# Reshaping an antibody against a RelE/ParE family toxin

The surface covered by this antibody was mostly helical, with a short piece of strand and loop at one edge. It mixed hydrophobic side chains with arginines and acidic residues. The target was a type II toxin-antitoxin system RelE/ParE family toxin from Pseudomonadota, possibly one domain of the full protein. All structures and outcomes here came from a model's predictions, and none from experiment.

Target sequence: MKIVYLESAGDDLLWMRQYYESVFPEGRSRAQKQFHAVENLLLANPFIGHETHRKSVREFSIPKTPFSFIYRVWPERIEVLRVWDERQNRSILDD

Starting antibody Fv: VH: EVQLVESGGGLVQPGGSLRLSCAASGFSISDDSIHWVRQAPGKGLEWVAEFVPYKDNTYYADSVKGRFTISADTSKNTAYLQMNSLRAEDTAVYYCARGELFFPRRSGLSDFDYWGQGTLVTVSS VL: DIQMTQSPSSLSASVGDRVTITCRASQSIRKYLAWYQQKPGKAPKLLIYSTSTLQSGVPSRFSGSRSGTDFTLTISSLQPEDFATYYCQQGYSTPSTFGQGTKVEIK

Modelled complex:
């Protein structure tokens, strides 16, 4: 089982990096630890995120951050579609 | 302030061994990858090795595989490069550098935002 | 391995000139290209990552762009402090690889 970030998540990941470099640098170390802890949790328990309105798409919040994984589960991989800043307008997620 | 300080360079004979240290401050090496990048005198940059924390993964350039070993001691916030069976072509300034780890290498985004000042390794008879 | 071919290998330009440096990847690296500046006797300094994002503290005269596997660093108005060697680097696939470098000399 592996985790794969789709190109659709690329700008989200870039925003998260910029956020913790420029906006909230004090939170960077905690956010990185939580991000990787959630990666490990999803690899161990792929279906732990709640289902969304979109078929096969699940969501799991990264604790103590404004970010959530938006992902799909395949037999051999987890595909991360977005790493969504929950403070944004959710209509962009095409609900 | 993020800082990386290399040490342990020096003059060594071919076939010898040397261990480089990369002491980090201003961040935890458990949060970000550490890379070794070398530069032969008057030459360009060559990536050598990577240590990815929390996954306990190491990666090496083909030119050093089997001879070099990267490791880390999180309690000392220090990464190491053990260099064995050294050759003249290993002569270079060795930099350690921090890599971004929100995104593991297999999923993209691996650049080096902070570098140490380098330590010179000279392999000569 | 992904080969990064940088051109030109050197150039001379005057203060105020627009300078363009090109880096070509041997295969797709998506947007995962970085640019570094290195002055003599110093460590490299990250200028641009993810093709076009300026690192904090980098002057806005530096910019990056992409067309397919061709990447460009542009200095819109060359300054005396921009005398350096510039490297591109792909961070997409192991092993990470650098271009050969471009030395920029100011006349």
């Amino acid at each position: 089982m592996k985790i794969v970030y789709l190109e659709s998540a690329g700008d989200d990941l870039l925003w998260m990096r910029q956020y913790y470099e420029s906006v909230f640098p004090e939170g960077r170390s905690r956010a990185q630890k939580q991000f990787h802890a959630v990666e490990n949790l999803l690899l161990a328990n792929p279906f732990i995120g709640h289902e969304t309105h979109r078929k096969s798409v699940r969501e799991f919040s990264i604790p103590k951050t404004p970010f959530s994984f938006i992902y799909r589960v395949w037999p051999e991989r987890i595909e991360v579609l977005r790493v969504w800043d929950e403070r944004q307008n959710r209509s962009i997620l095409d609900d | 302030e993020v800082q990386l300080v290399e040490s342990g360079g020096g003059l060594v004979q071919p076939g010898g061994s040397l261990r480089l240290s990369c002491a980090a401050s201003g961040f935890s090496i458990s949060d970000d990858s550490i890379h070794w990048v070398r530069q032969a005198p008057g030459k360009g940059l060559e990536w050598v090795a990577e240590f990815v924390p929390y996954k306990d993964n190491t990666y090496y350039a083909d030119s050093v595989k089997g001879r070099f070993t990267i490791s880390a001691d999180t309690s000392k916030n220090t990464a190491y490069l053990q260099m064995n069976s050294l050759r003249a072509e290993d002569t270079a300034v060795y930099y350690c550098a921090r890599g971004e780890l929100f995104f593991p290498r297999r999923s993209g985004l691996s650049d080096f935002d902070y570098w140490g000042q380098g330590t010179l390794v000279t392999v000569s008879s | 391995d992904i080969q990064m071919t940088q051109s030109p290998s050197s150039l001379s330009a005057s203060v105020g000139d627009r300078v363009t440096i090109t880096c070509r990847a041997s295969q797709s690296i998506r947007k995962y290209l970085a640019w570094y500046q290195q002055k003599p006797g110093k460590a490299p300094k990250l200028l641009i990552y993810s093709t076009s994002t300026l690192q904090s503290g980098v002057p806005s005269r530096f910019s990056g762009s992409r067309s397919g596997t061709d990447f460009t660093l542009t200095i819109s108005s060359l300054q005396p402090e921009d005398f350096a060697t510039y490297y591109c680097q792909q961070g997409y696939s192991t092993p990470s690889t650098f271009g050969q470098g471009t030395k920029v000399e100011i006349k």

Residues are numbered sequentially along each chain, rather than by an antibody scheme.

At the start, the third heavy-chain binding loop, CDR-H3, made much of the contact, spanning target Tyr5 to His36. Heavy-chain CDR-H1 met target Arg28, Ser29 and Gln32, while the light chain reached Asp11, Leu14 and Arg17. A script chose the changes, and each variant was compared with its parent, the best design up to that point.

## Heavy-chain F103P

F103P, in CDR-H3, was predicted to improve binding. Phe103 had rested against target Leu13 and Arg17, whereas proline touched Met16 and Arg17. Next door, heavy-chain Phe102 gained packing and a backbone hydrogen bond with target Arg28, although hydrogen bonds to Ser29 and His36 were lost elsewhere. Proline restricts the backbone, so it may have favored a loop shape that seated Phe102 better. This variant became the parent.

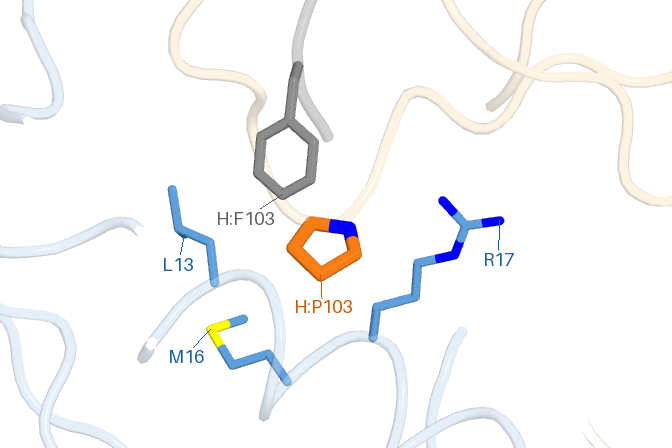
Heavy-chain F103P near target Leu13, Met16 and Arg17, with the old binder laid onto the new pose, the old side chain gray, the new one orange and target residues blue. Throughout, dashed lines are the polar contacts of just the one model drawn; the description keeps to bonds found in a majority of the models.

## Heavy-chain F102I and light-chain Y49W

Combining F102I with Y49W gave a far poorer predicted binder. In the parent, heavy-chain Phe102 sat among target Met16, Tyr20, Arg28, Ala31, Gln32 and Phe35. Light-chain Tyr49, a framework residue, lay against target Leu14, Arg17 and Glu21 and hydrogen-bonded to the last. The variant could not be placed reliably on the target. Losing a flat ring at one site or adding bulk at the other could have been responsible.

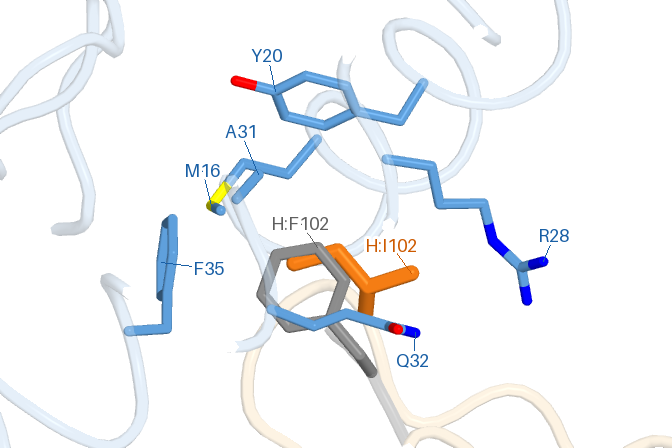
Heavy-chain F102I with target Met16, Tyr20, Arg28, Ala31, Gln32 and Phe35.

## Heavy-chain E100K and P103D

With E100K and P103D, predicted affinity decreased sharply. Heavy-chain Glu100 had formed salt bridges with target Arg17 and Arg28, and Pro103 had touched Met16 and Arg17. No dependable binding arrangement emerged. Lysine would bring positive charge toward two arginines, and aspartate would put charge beside a methionine, so either change was a plausible cause.

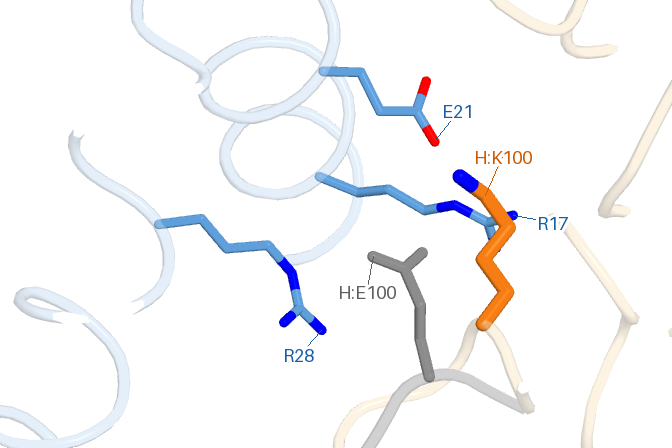
Heavy-chain E100K near target Arg17, Glu21 and Arg28, with the variant laid onto the earlier design's pose.

## Heavy-chain D31N and light-chain Y49D

The variant carrying D31N and Y49D ranked far lower. Heavy-chain Asp31, in CDR-H1, had touched target Gln32 and made a backbone hydrogen bond with it. The new complex was too uncertain to interpret. Asparagine is a mild substitute, while aspartate at light-chain 49 removed a ring from target Leu14 and introduced an acid near Glu21. That made Y49D the likelier culprit, though it was not tested alone.

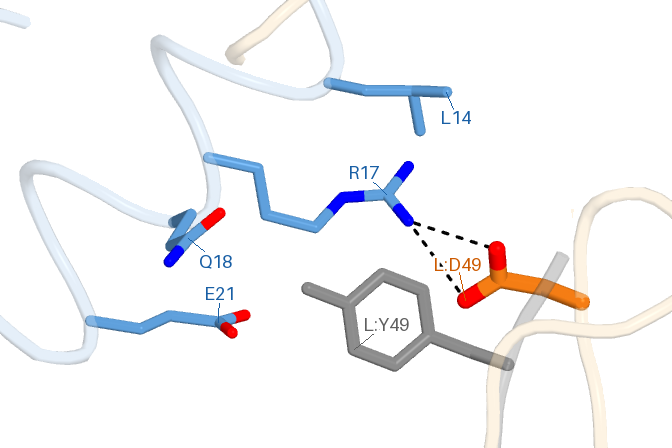
Light-chain Y49D with target Leu14, Arg17, Gln18 and Glu21.

## Heavy-chain R106E and light-chain R30D

Two charge reversals, R106E and R30D, were together predicted to impair binding. Heavy-chain Arg106 had lain along target Tyr5, Leu6 and Glu7, hydrogen-bonding to the backbone of the first two. Glutamate only grazed Lys2 and Ile3. In CDR-L1, light-chain Arg30 had formed a salt bridge with target Glu7, and aspartate now placed a like charge against it. Two new acids probably suited this edge poorly.

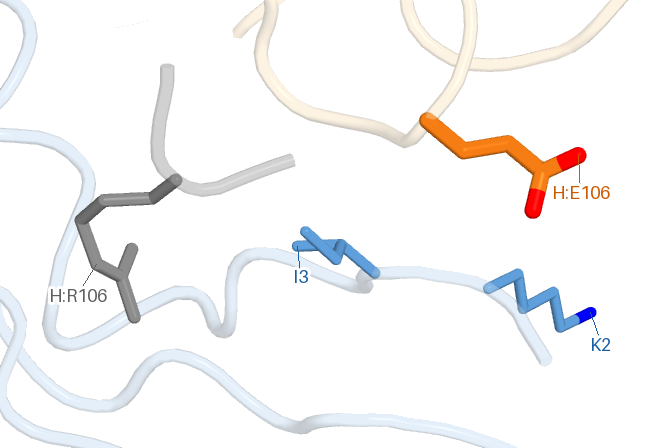
Heavy-chain R106E near target Lys2 and Ile3, with the old binder laid onto the new pose.

## Heavy-chain D31T and D111G

D31T with D111G caused a large decrease in predicted affinity, and the model found no convincing placement. Heavy-chain Asp31 had contacted target Gln32, while Asp111 in CDR-H3 had formed a salt bridge with Arg17. Glycine removed that charge and may also have loosened the loop, but its effect could not be separated from the threonine's.

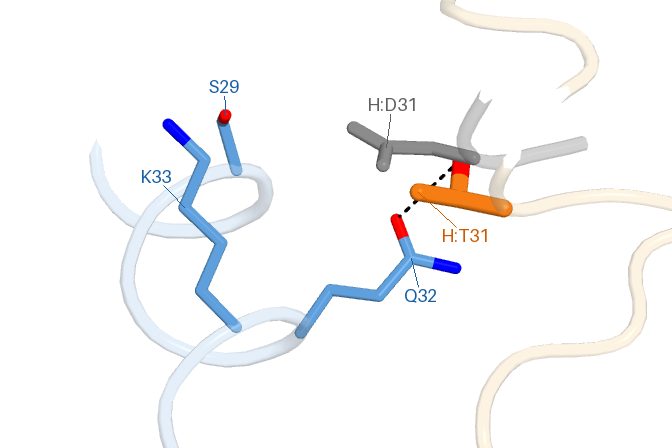
Heavy-chain D31T with target Ser29, Gln32 and Lys33.

## Heavy-chain D31E

D31E left the ranking essentially unchanged. The longer acid kept the packing and backbone hydrogen bond with target Gln32 and added a hydrogen bond to Ser29. That extra bond brought no evident benefit, and the parent kept aspartate.

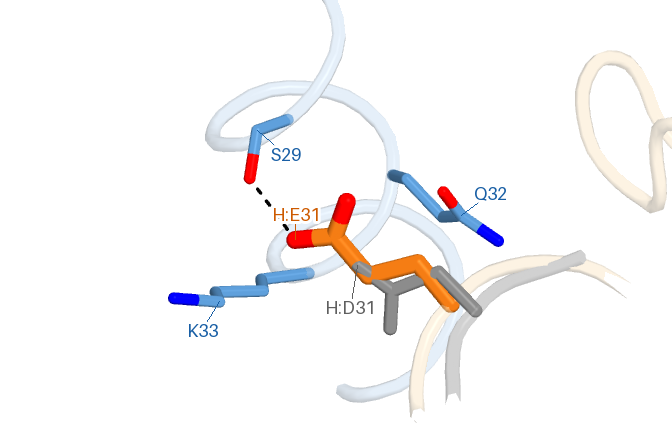
Heavy-chain D31E with target Ser29, Gln32 and Lys33.

## Heavy-chain F102L

On its own, F102L was predicted to impair binding severely. Phenylalanine had nestled between target Met16, Tyr20, Phe35 and their neighbors, but with leucine the antibody had no reliable position. Since leucine is also hydrophobic, the site apparently needed the size and flat shape of the ring.

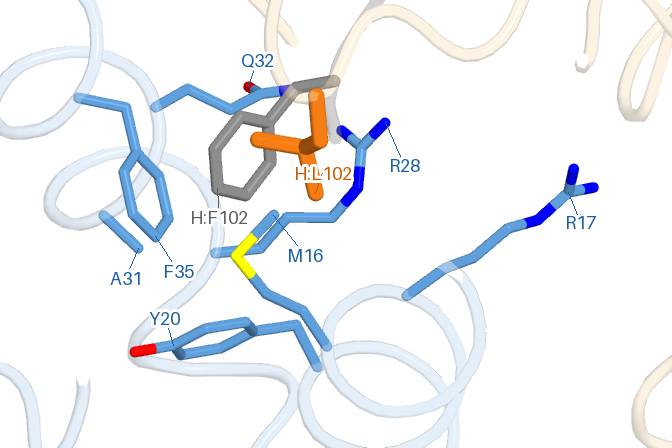
Heavy-chain F102L with target Met16, Arg17, Tyr20, Arg28, Ala31, Gln32 and Phe35.

## Heavy-chain E100Q

Predicted affinity increased with E100Q. Glutamate had bridged target Arg17 and Arg28, but it also sat close to the negatively charged Glu21. Glutamine gave up both salt bridges and hydrogen-bonded to Arg17. A neutral amide may have kept a useful polar contact while easing repulsion, even though heavy-chain Asp113 now lay near Glu21. The change was carried forward.

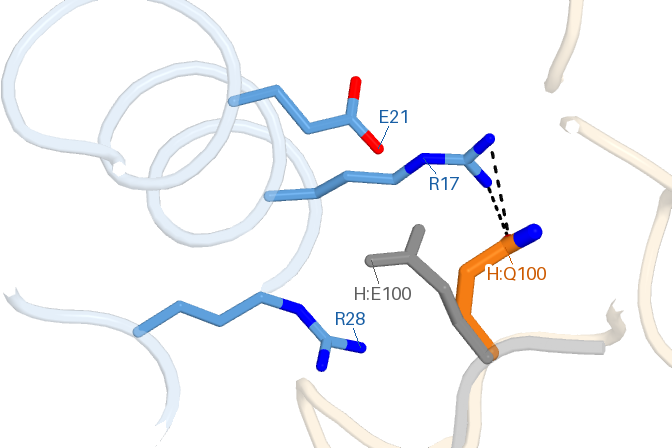
Heavy-chain E100Q with target Arg17, Glu21 and Arg28.

## Heavy-chain Q100D and P103F

Q100D and P103F together ranked far below the new parent. In place of glutamine's hydrogen bond, Asp100 formed salt bridges with target Arg17 and Arg28 and came close to Glu21. Phe103 held no consistent contact where proline had touched Met16 and Arg17, and heavy-chain Phe102 lost its backbone bond to Arg28. Restoring the acid and the ring in effect undid both earlier gains.

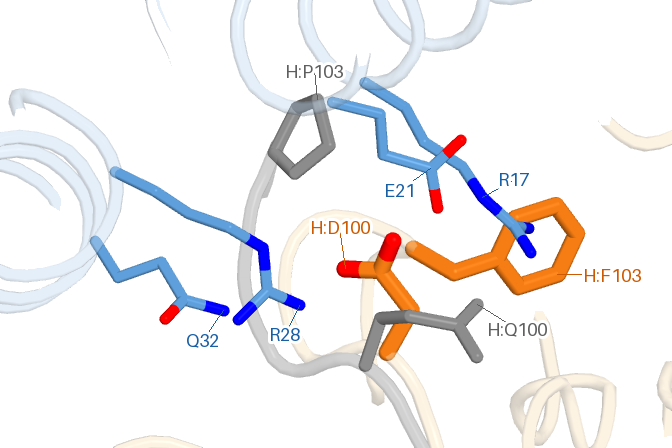
Heavy-chain Q100D and P103F near target Arg17, Glu21, Arg28 and Gln32, with the old binder laid onto the new pose.

## Heavy-chain D31E alongside Gln100

In the parent carrying Gln100, D31E again made no appreciable difference to predicted binding. Glutamate reached target Ser29 as before and preserved the Gln32 contacts. Either acid seemed to serve, and aspartate stayed.

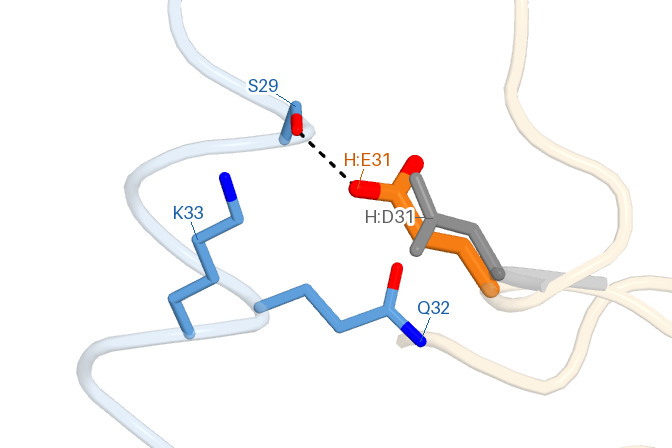
Heavy-chain D31E beside target Ser29, Gln32 and Lys33.

## Light-chain R30D and T94R

R30D paired with T94R, in CDR-L3, produced a better predicted binder. Neither light-chain position had a persistent target contact before or after, as Arg30 no longer held its earlier salt bridge in this parent. The contacts did not explain the gain, and neither change could be credited alone. Both were kept.

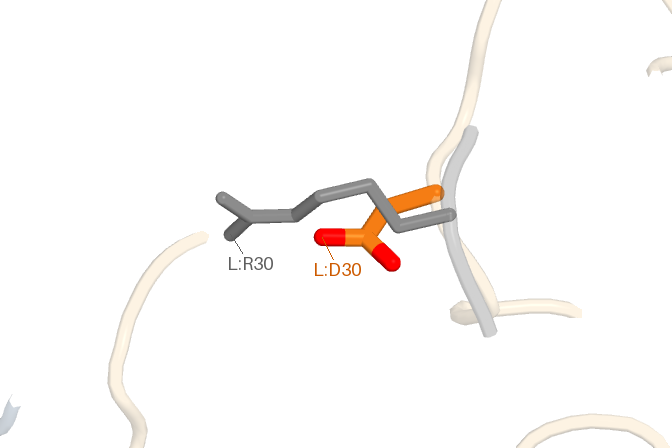
Light-chain R30D, with no target residue close enough to be drawn.

## Heavy-chain P104M

P104M ranked much lower than its parent. Heavy-chain Pro104 had sat against target Tyr5 and Phe35, whereas methionine merely brushed Leu13, Leu14 and Arg17. Along the loop, Gln100 switched its hydrogen bond from target Arg17 to Arg28, and Arg106 let go of Tyr5. A new salt bridge from heavy-chain Arg105 to target Glu39 did not compensate. Proline probably helped hold the loop in shape.

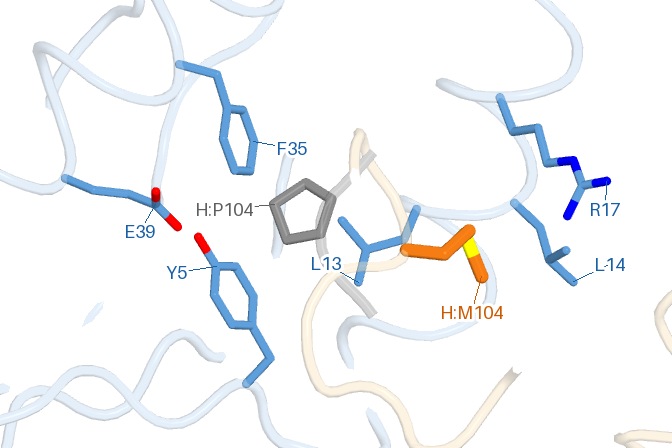
Heavy-chain P104M with target Tyr5, Leu13, Leu14, Arg17, Phe35 and Glu39.

## Heavy-chain L101T and F102Y

The pair L101T and F102Y made a much poorer predicted binder. Heavy-chain position 101 scarcely touched the target with either side chain. Tyr102 kept most of phenylalanine's neighbors but lost both the packing and the backbone bond with target Arg28. The added hydroxyl may have fitted this largely hydrophobic site badly, though threonine could also have altered the loop.

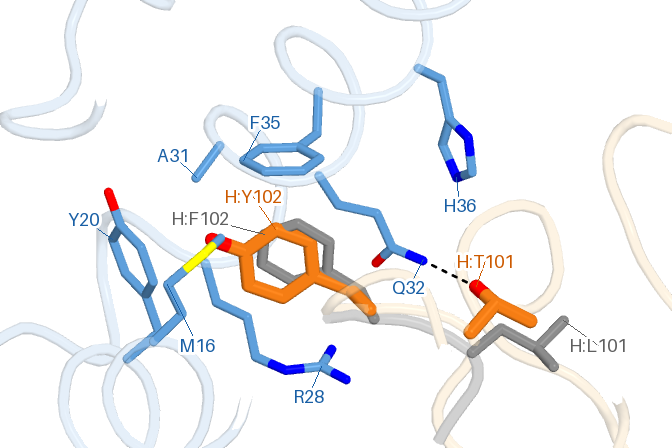
Heavy-chain L101T and F102Y with target Met16, Tyr20, Arg28, Ala31, Gln32, Phe35 and His36.

## Heavy-chain D31L and Q100M

Predicted affinity decreased with D31L and Q100M. Leu31 retained the contacts with target Gln32, while Met100 lay against Arg17 without glutamine's hydrogen bond. The lost bond suggested that position 100 needed polarity as well as neutrality, but leucine in the polar surroundings of position 31 may have contributed.

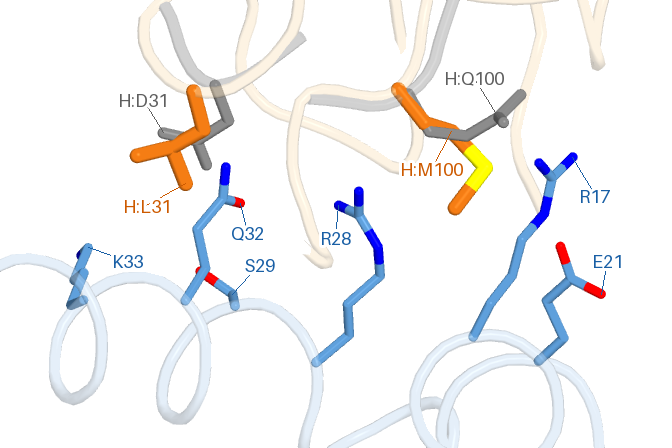
Heavy-chain D31L and Q100M with target Arg17, Glu21, Arg28, Ser29, Gln32 and Lys33.

## Heavy-chain R106L

R106L ranked about level with the parent. Leucine gave up arginine's hydrogen bonds to the target backbone, stayed against Tyr5, Leu6 and Glu7, and also reached Gly10 and Leu13. Nonpolar packing apparently made up for the lost bonds, so positive charge did not seem essential here. The change was not kept.

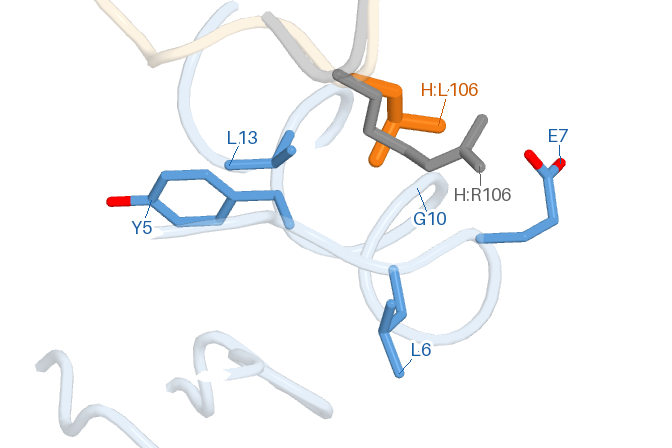
Heavy-chain R106L with target Tyr5, Leu6, Glu7, Gly10 and Leu13.

## Heavy-chain Y54Q and R106P

Y54Q and R106P were jointly predicted to improve binding. Heavy-chain position 54, in CDR-H2, had no lasting target contact with either residue. Pro106 lost arginine's backbone hydrogen bonds and settled against target Leu6, Glu7 and Leu13. Heavy-chain Pro104 also reached Leu13 and Ser107 hydrogen-bonded to Glu7, although light-chain Asp30 now sat near that acid. A stiffer, better-fitting loop was a plausible explanation, but a contribution from Y54Q could not be excluded. Both changes were retained.

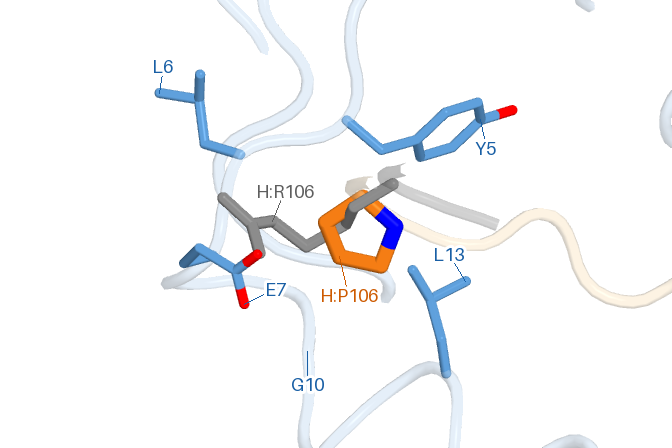
Heavy-chain R106P with target Tyr5, Leu6, Glu7, Gly10 and Leu13.

## The resulting antibody

The best design carried heavy-chain Y54Q, E100Q, F103P and R106P, plus light-chain R30D and T94R. It ranked far higher than the starting antibody, and its interface was predicted with confidence.

Final antibody Fv: VH: EVQLVESGGGLVQPGGSLRLSCAASGFSISDDSIHWVRQAPGKGLEWVAEFVPQKDNTYYADSVKGRFTISADTSKNTAYLQMNSLRAEDTAVYYCARGQLFPPRPSGLSDFDYWGQGTLVTVSS VL: DIQMTQSPSSLSASVGDRVTITCRASQSIDKYLAWYQQKPGKAPKLLIYSTSTLQSGVPSRFSGSRSGTDFTLTISSLQPEDFATYYCQQGYSRPSTFGQGTKVEIK

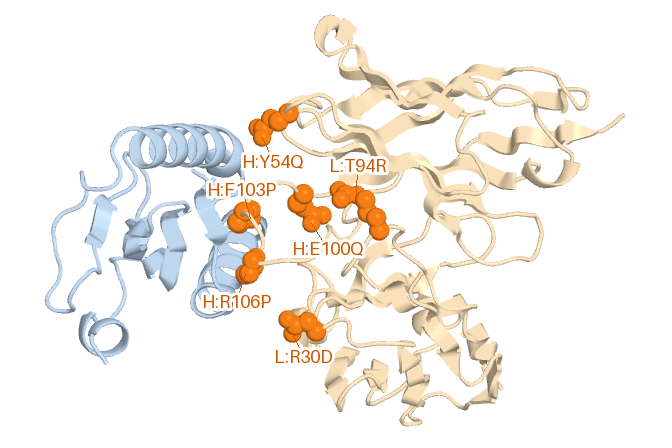
The whole final complex, with the target pale blue, the antibody pale orange and side chains that differ from the start as orange spheres.

## What the predictions favor on this target

The predictions favored phenylalanine at heavy-chain 102, set among target Met16, Tyr20, Arg28, Ala31, Gln32 and Phe35. Around it, they favored prolines at 103 and 104, covering target Tyr5, Leu13, Met16 and Arg17. Heavy-chain 106 accepted arginine or leucine, and the best design had proline there, with its gain shared with Y54Q.

Where target Arg17, Glu21 and Arg28 met, neutral, polar glutamine was preferred at heavy-chain 100. Either aspartate or glutamate served at heavy-chain 31. Heavy-chain Asp111, paired with target Arg17, and light-chain Tyr49, against Leu14 and Arg17, looked worth preserving, although each was only replaced alongside another change.

The clearest things to avoid were an aliphatic replacement for heavy-chain Phe102 and the loss of Pro104. With less certainty, the predictions also disfavored tyrosine at heavy-chain 102, a charged or nonpolar side chain at 100, and an acid at 106. Extra salt bridges were a poor guide to predicted affinity, and the fit of CDR-H3 appeared to matter more.